The target is putative enoyl-CoA hydratase 1 from Actinomycetota: MTTTTTMAELDGLIGTELGTSDWYEVTQDHVNLFADATGDHQWIHVDVERATKESPFGGPIAHGYLTLSLLVPLLGQVIAVSDTVMGVNYGLNKVRFPSPVPVGSRVRLTATLAKVEEVAGGKQLTFSCVVERDGGDKPVCIAEPVYRYYGG

The starting design is a 74-residue minibinder: GKNATLREAILLTKEYMKIIRSPDLSEEDRQLVRKVYLDKMFAGSDDYSDDPNVLDVFDVLLLLFNADKLSAAV

This is the structural model for those sequences.
Amino acid sequence: MTTTTTMAELDGLIGTELGTSDWYEVTQDHVNLFADATGDHQWIHVDVERATKESPFGGPIAHGYLTLSLLVPLLGQVIAVSDTVMGVNYGLNKVRFPSPVPVGSRVRLTATLAKVEEVAGGKQLTFSCVVERDGGDKPVCIAEPVYRYYGG
Amino acid sequence: GKNATLREAILLTKEYMKIIRSPDLSEEDRQLVRKVYLDKMFAGSDDYSDDPNVLDVFDVLLLLFNADKLSAAV
Repeated sequence: MTTTTTMAELDGLIGTELGTSDWYEVTQDHVNLFADATGDHQWIHVDVERATKESPFGGPIAHGYLTLSLLVPLLGQVIAVSDTVMGVNYGLNKVRFPSPVPVGSRVRLTATLAKVEEVAGGKQLTFSCVVERDGGDKPVCIAEPVYRYYGG
Repeated sequence: GKNATLREAILLTKEYMKIIRSPDLSEEDRQLVRKVYLDKMFAGSDDYSDDPNVLDVFDVLLLLFNADKLSAAV
């Protein structure tokens, strides 16, 4: 479900739940590509046989930062600000990883608009994001991403 | 607090790795060992915490990444 809005309407959405993304499947191929890109080849992520035998999580798991990186495409499914010239992934206030993402899991993001601030030429939005996995009872990621939108 | 909890977590992780690496461990016993380990590591925790005295998934992962070093202390 996507909330489509404008720069002028954003203040009225403060404190509201904007929606939930589609499910995204985290595969071993995704994890291996992320390991190659970052150099993080820890056994619990990429060594399928060892992780299956020795990991307390029963198999390989995704990198926490892989899950964090999914905020970009998943948040894009939740909100669109239709009258901007440019949006910038400005940063994060905080992030936590309360539970692991086993490879093969499906995850989705729910976002709330926590704050809107005026900045030169635009607005700064702070989101409250919760990433859950299908079949899990605890979040796999909790984050407050910060975006800046310019124009309109 | 976390200093006592971390010492216990190191010992639990060393024991876990010793058991899970045992030859001829049945799949049923493997699942039980995993469940017991995770239950002990996360006892009383609600997911994430700003309390530095509470272990989280990150602490468990750090111990697992360094599991061979933990066993080499002997």

The site includes the target's Q42 to H45, its stretch from R50 to G64, a strand and loop from K94 to P100, and a patch around K138, P139 and I142. All structures and binding effects here are computed, so however plausible, they remain unmeasured predictions. Mutations are always in the binder, and each variant is built on and compared with the reference, the best design so far.

Is a variant with R21->E, R34->E and L38->V expected to keep, gain or lose binding? It is likely to lose a great deal. In the reference, R21 forms a salt bridge with target E54, R34 hydrogen-bonds to the backbone of target T52, K53 and S55, and L38 rests on target P56 and F57. The variant cannot be placed reliably. New acids near target E54 may be repelled, but the three effects cannot be separated.

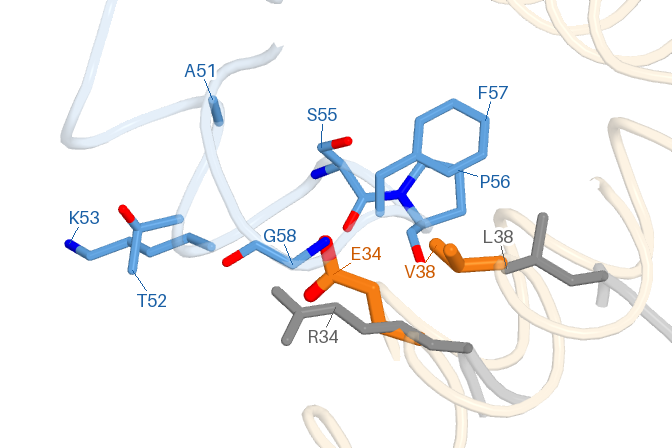
R34->E and L38->V are overlaid on the reference pose near target T52, K53, P56 and F57, with old side chains gray, new ones orange and target residues blue. Here and below, any dashes link polar atoms that lie close in one sampled model; the description keeps to bonds found in a majority of the models.

How would you describe the impact of R34->V alone? Strongly negative, most likely. No dependable binding mode emerges. Valine has neither the reach nor the hydrogen-bond donors of arginine, which suggests that the bonds from R34 to the target backbone anchor helix 2.

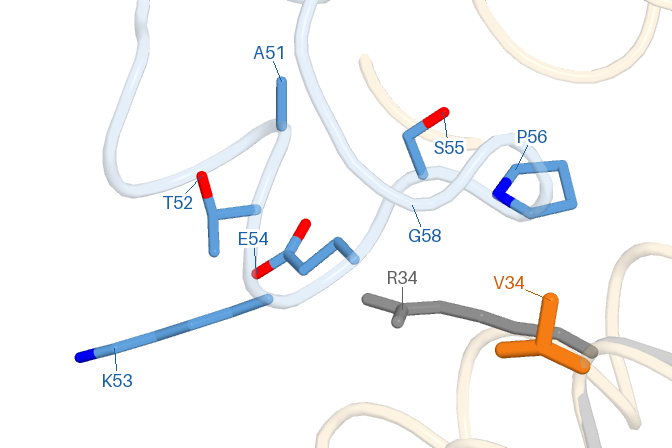
R34->V is overlaid on the reference pose beside target T52, K53, S55 and P56.

Could Y16->E give the binder a tighter hold? No, the predicted hold is far looser. Y16 hydrogen-bonds to the backbone of target E54 and S55 and lies against target P56. The variant's placement is uncertain, plausibly because glutamate can neither cover the proline nor donate to a backbone carbonyl.

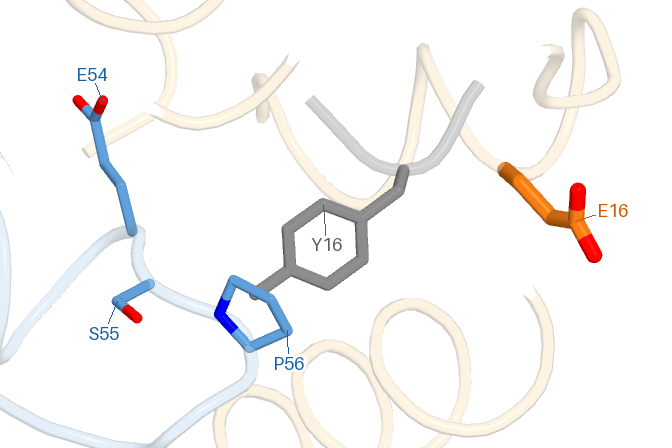
Y16->E is overlaid on the reference pose beside target E54, S55 and P56.

If M17->G, I20->W and V57->W were the only differences from the reference, would binding remain the same? No, it is predicted to fall sharply. M17 and I20 lean on target E54, and V57 on target P98 and P100, whereas the variant finds no convincing fit. Glycine may weaken helix 1, and either tryptophan may be too bulky.

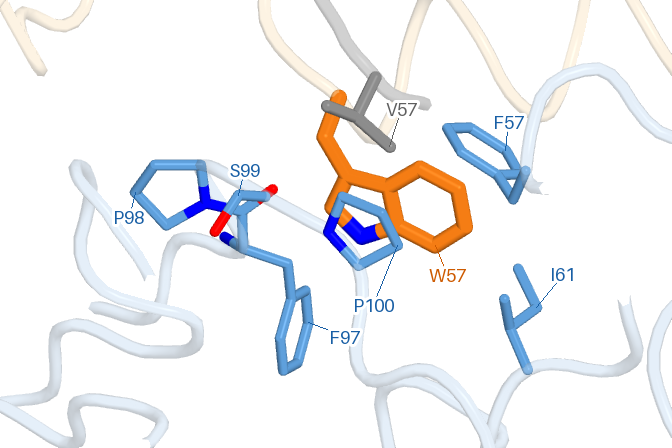
V57->W is shown with target F57 and F97 to P100.

Should we expect F65->T to keep, gain or lose binding? It is likely to gain, and becomes the reference. F65 touches target Q42 and I44, while T65 touches target Q42 and W43. Binder L61 leaves target I61, but binder V57 gains a backbone-to-backbone hydrogen bond with target F97. The smaller side chain may let helix 3 settle better.

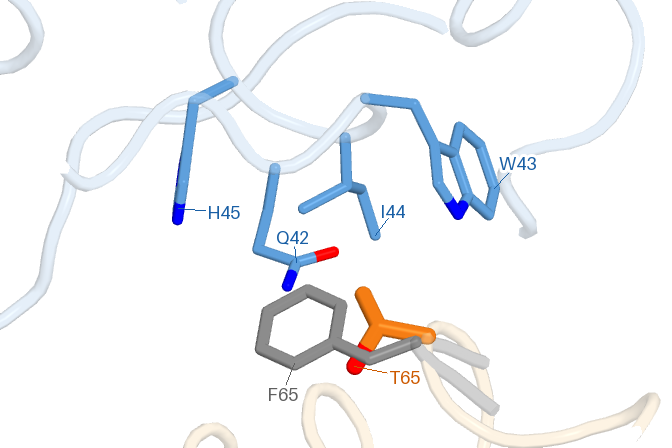
F65->T is shown with target Q42, W43, I44 and H45.

What impact do D47->E, V57->L and L64->Y have together? A strongly negative one, most likely. E47 loses the salt bridge that D47 makes with target K138, and L57 lacks the backbone bond to target F97. Y64 extends from target P56 onto W43 and I44, while binder L61 loses target I44. The added bulk may displace helix 3, though no mutation is isolated.

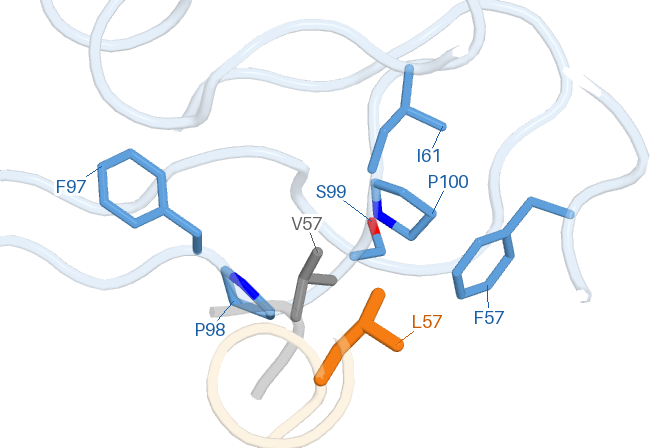
V57->L is shown among target F57, F97, P98, S99 and P100.

Could F58->E tighten the hold? Yes, a tighter hold is predicted, and the mutation is carried forward. F58 only grazes target F97, whereas E58 lies against it and hydrogen-bonds to the backbone of target G64. Binder D56 also gains a bond to the backbone of target F97, although binder D50 loses its salt bridge with target R96. A carboxylate probably suits this spot because it can accept a bond from a backbone amide.

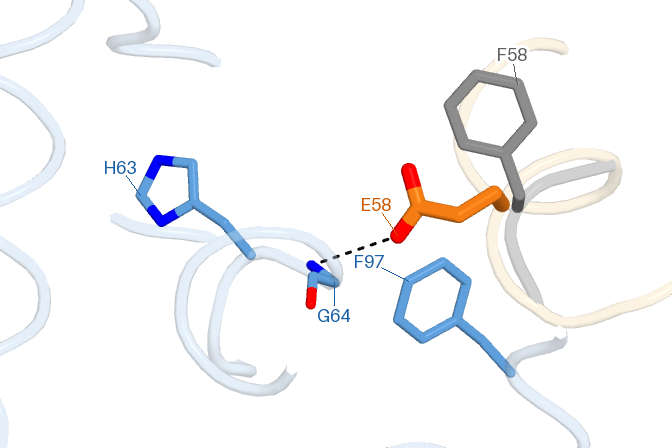
F58->E is shown with target H63, G64 and F97.

With D47->P as the only difference, would binding remain the same? Yes, it is predicted to stay about level, so the reference stands. D47 now has no lasting contact. P47 meets target P98 and P139, but binder Y48 leaves target P98 and K138, so gain and loss may cancel.

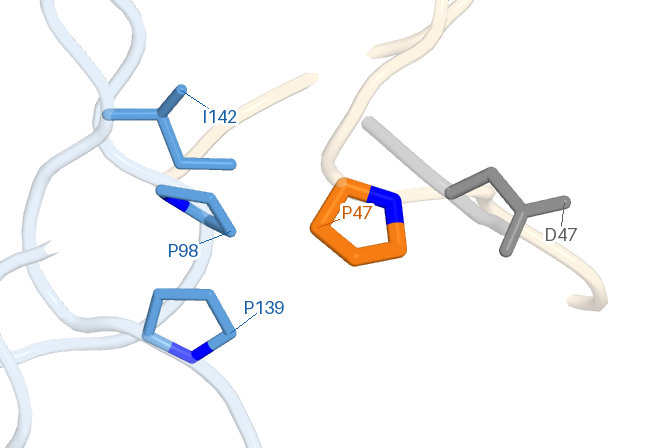
D47->P is shown with target P98, P139 and I142.

Is a variant with I20->R, R34->T and T65->A expected to keep, gain or lose binding? It is likely to lose heavily. T34 still touches target P56 but drops the backbone bonds to target T52, K53 and S55. R20 bonds to the backbone of target K53 as binder R30 lets go of it, and A65 loses target W43. Given the result for R34->V, position 34 is the leading suspect.

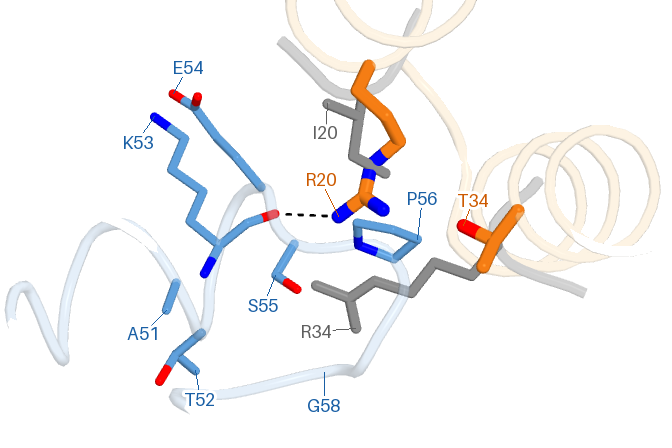
R34->T and I20->R are shown with target T52 to P56.

How would you describe the impact of R21->L, E58->D and L61->V? Negligible, most likely, and the reference is unchanged. L21 replaces the salt bridge to target E54 with simple packing. D58 keeps target F97 but misses target G64, and V61 keeps target I44 but not H45 or I61. The contacts do not explain why these losses cost so little.

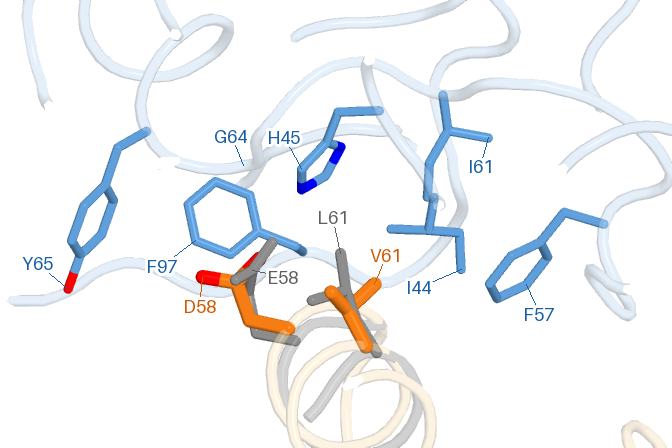
L61->V and E58->D are shown with target I44, H45, I61, G64 and F97.

Could D56->E give a tighter hold? No, the modelled hold is looser. D56 touches target F97 and bonds to its backbone, while E56 merely brushes target R96. Binder V57 also loses its bond and packing with target F97, though binder D50 regains target R96. The longer side chain seems to unsettle the approach to helix 3.

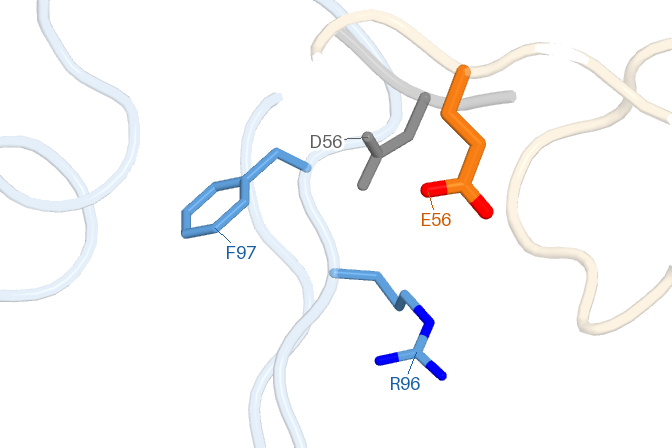
D56->E is shown with target R96 and F97.

If R30->K were the only difference, would binding remain the same? Yes, roughly so by prediction, and R30 stays. Arginine bonds to the backbone of target K53, which lysine hardly reaches, so that bond appears dispensable.

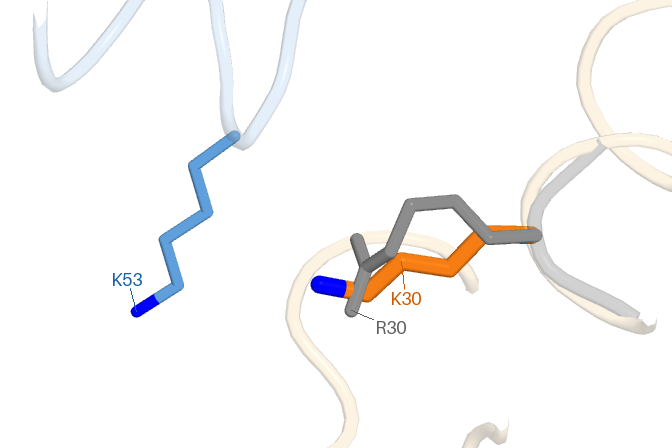
R30->K is shown beside target K53.

Should Y48->N, L55->K and T65->S together keep, gain or lose binding? A large loss is likely. N48 gives up the tyrosine's contacts with target P98, K138, P139 and I142, and S65 loses target W43. Position 55 has no stable target contact before or after, so lysine might act through the binder's own fold. Any of the three could contribute.

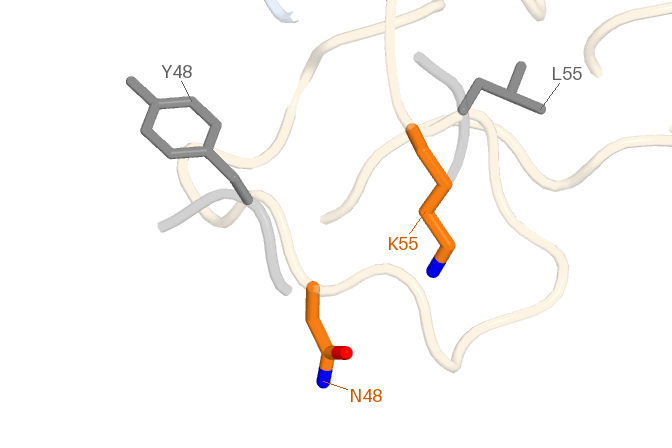
Y48->N and L55->K are shown with the old binder overlaid on the new pose and no target residue near enough to draw.

What is the impact of Y48->D with L61->V? Positive, most likely, and this variant becomes the reference. D48 trades the tyrosine's broad packing for glancing contact with target K94 and I142, and V61 retains only target I44. The contacts do not explain the gain, and neither mutation is tested alone.

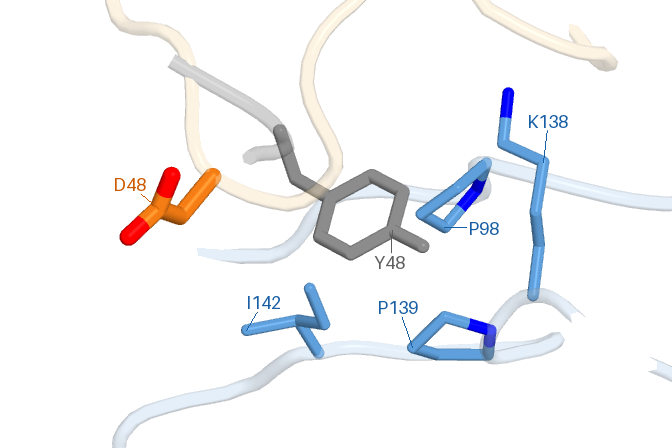
Y48->D is shown with target P98, K138, P139 and I142.

Could D47->I with V57->E tighten the hold? No, a far looser hold is expected. Yet the contacts persist: position 47 still touches target P139, and E57 keeps the backbone bond to target F97 and the packing on target F97, S99 and P100. One possible cost is burying a charge against this largely nonpolar surface.

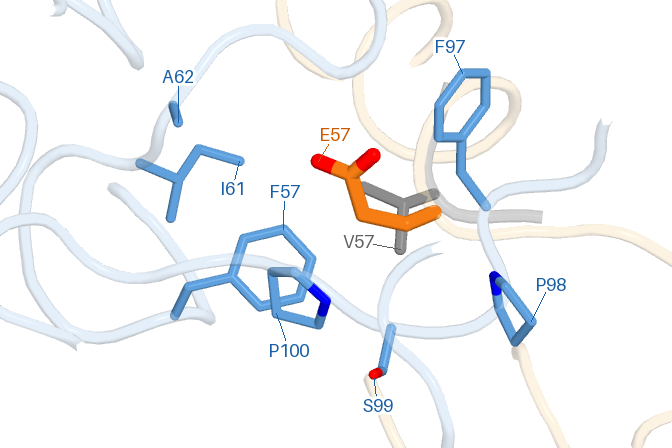
V57->E is shown among target F57, F97, S99 and P100.

If D56->E were the only difference from the current reference, would binding remain the same? No, it is again predicted to decrease. This time E56 keeps the backbone bond to target F97 and adds a salt bridge with target R96. In both attempts, however, binder positions 56 and 57 stop packing against target F97, which may be the shared cause.

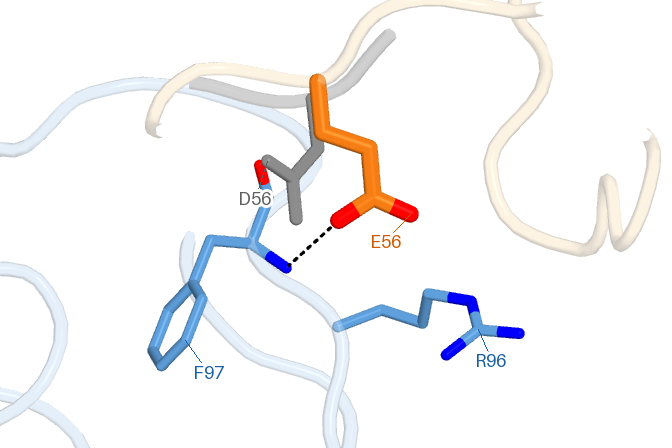
D56->E is shown next to target R96 and F97.

Is a variant with A4->P, D47->P and D48->Y expected to keep, gain or lose binding? It is likely to gain, and all three are kept. P47 adds target P98 to the existing contact with P139, and the restored Y48 settles on target I142, which D48 only skims. Position 4 makes no persistent contact either way. Proline may stiffen the loops, but D47->P alone was neutral earlier, so the credit stays with the combination.

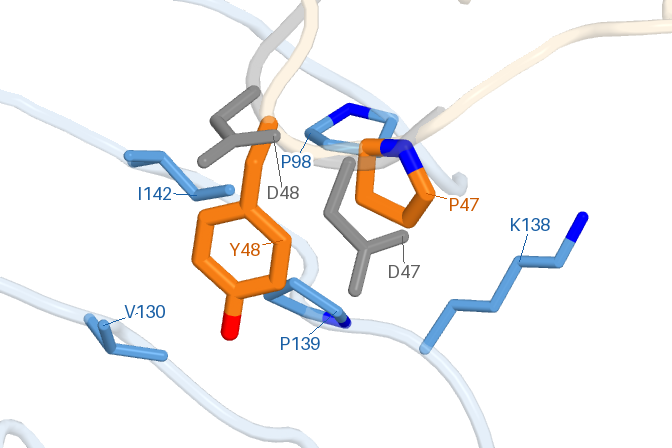
D47->P and D48->Y are shown with target P98, P139 and I142.

This last variant is the best overall and is predicted to bind far better than the start. It carries A4->P, D47->P, F58->E, L61->V and F65->T: GKNPTLREAILLTKEYMKIIRSPDLSEEDRQLVRKVYLDKMFAGSDPYSDDPNVLDVEDVVLLLTNADKLSAAV

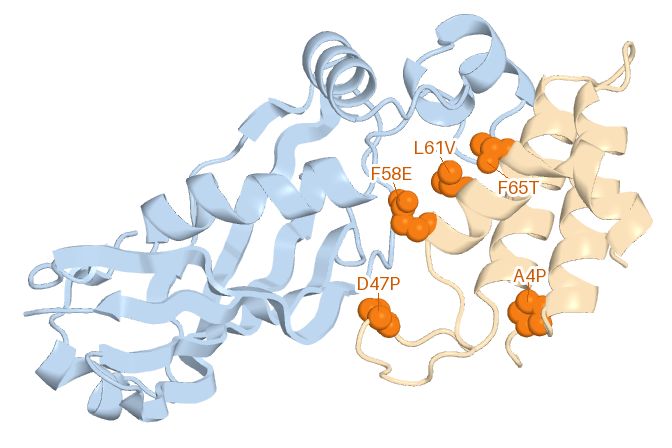
The final complex has the target in pale blue and the binder in pale orange, with side chains that differ from the start as orange spheres.

The predictions favor a binder that grips the target's backbone in two regions. Around target T52 to P56, they favor tyrosine at binder position 16 and arginine at 34, both combining hydrogen bonds with packing, supported by nonpolar residues at 17, 20, 38 and 64. Around target F97 and G64, they favor a short aspartate at binder position 56, a compact valine at 57 and glutamate at 58. Further along the binder's helix 3, threonine is preferred to phenylalanine at 65, and valine suffices at 61.

Binder positions 30, 47 and 48 appear more tolerant. The predictions argue against removing the hydrogen-bond donors at 16 and 34 or lengthening D56. They also disfavor bulk or charge at binder position 57, though that evidence comes only from combined mutations.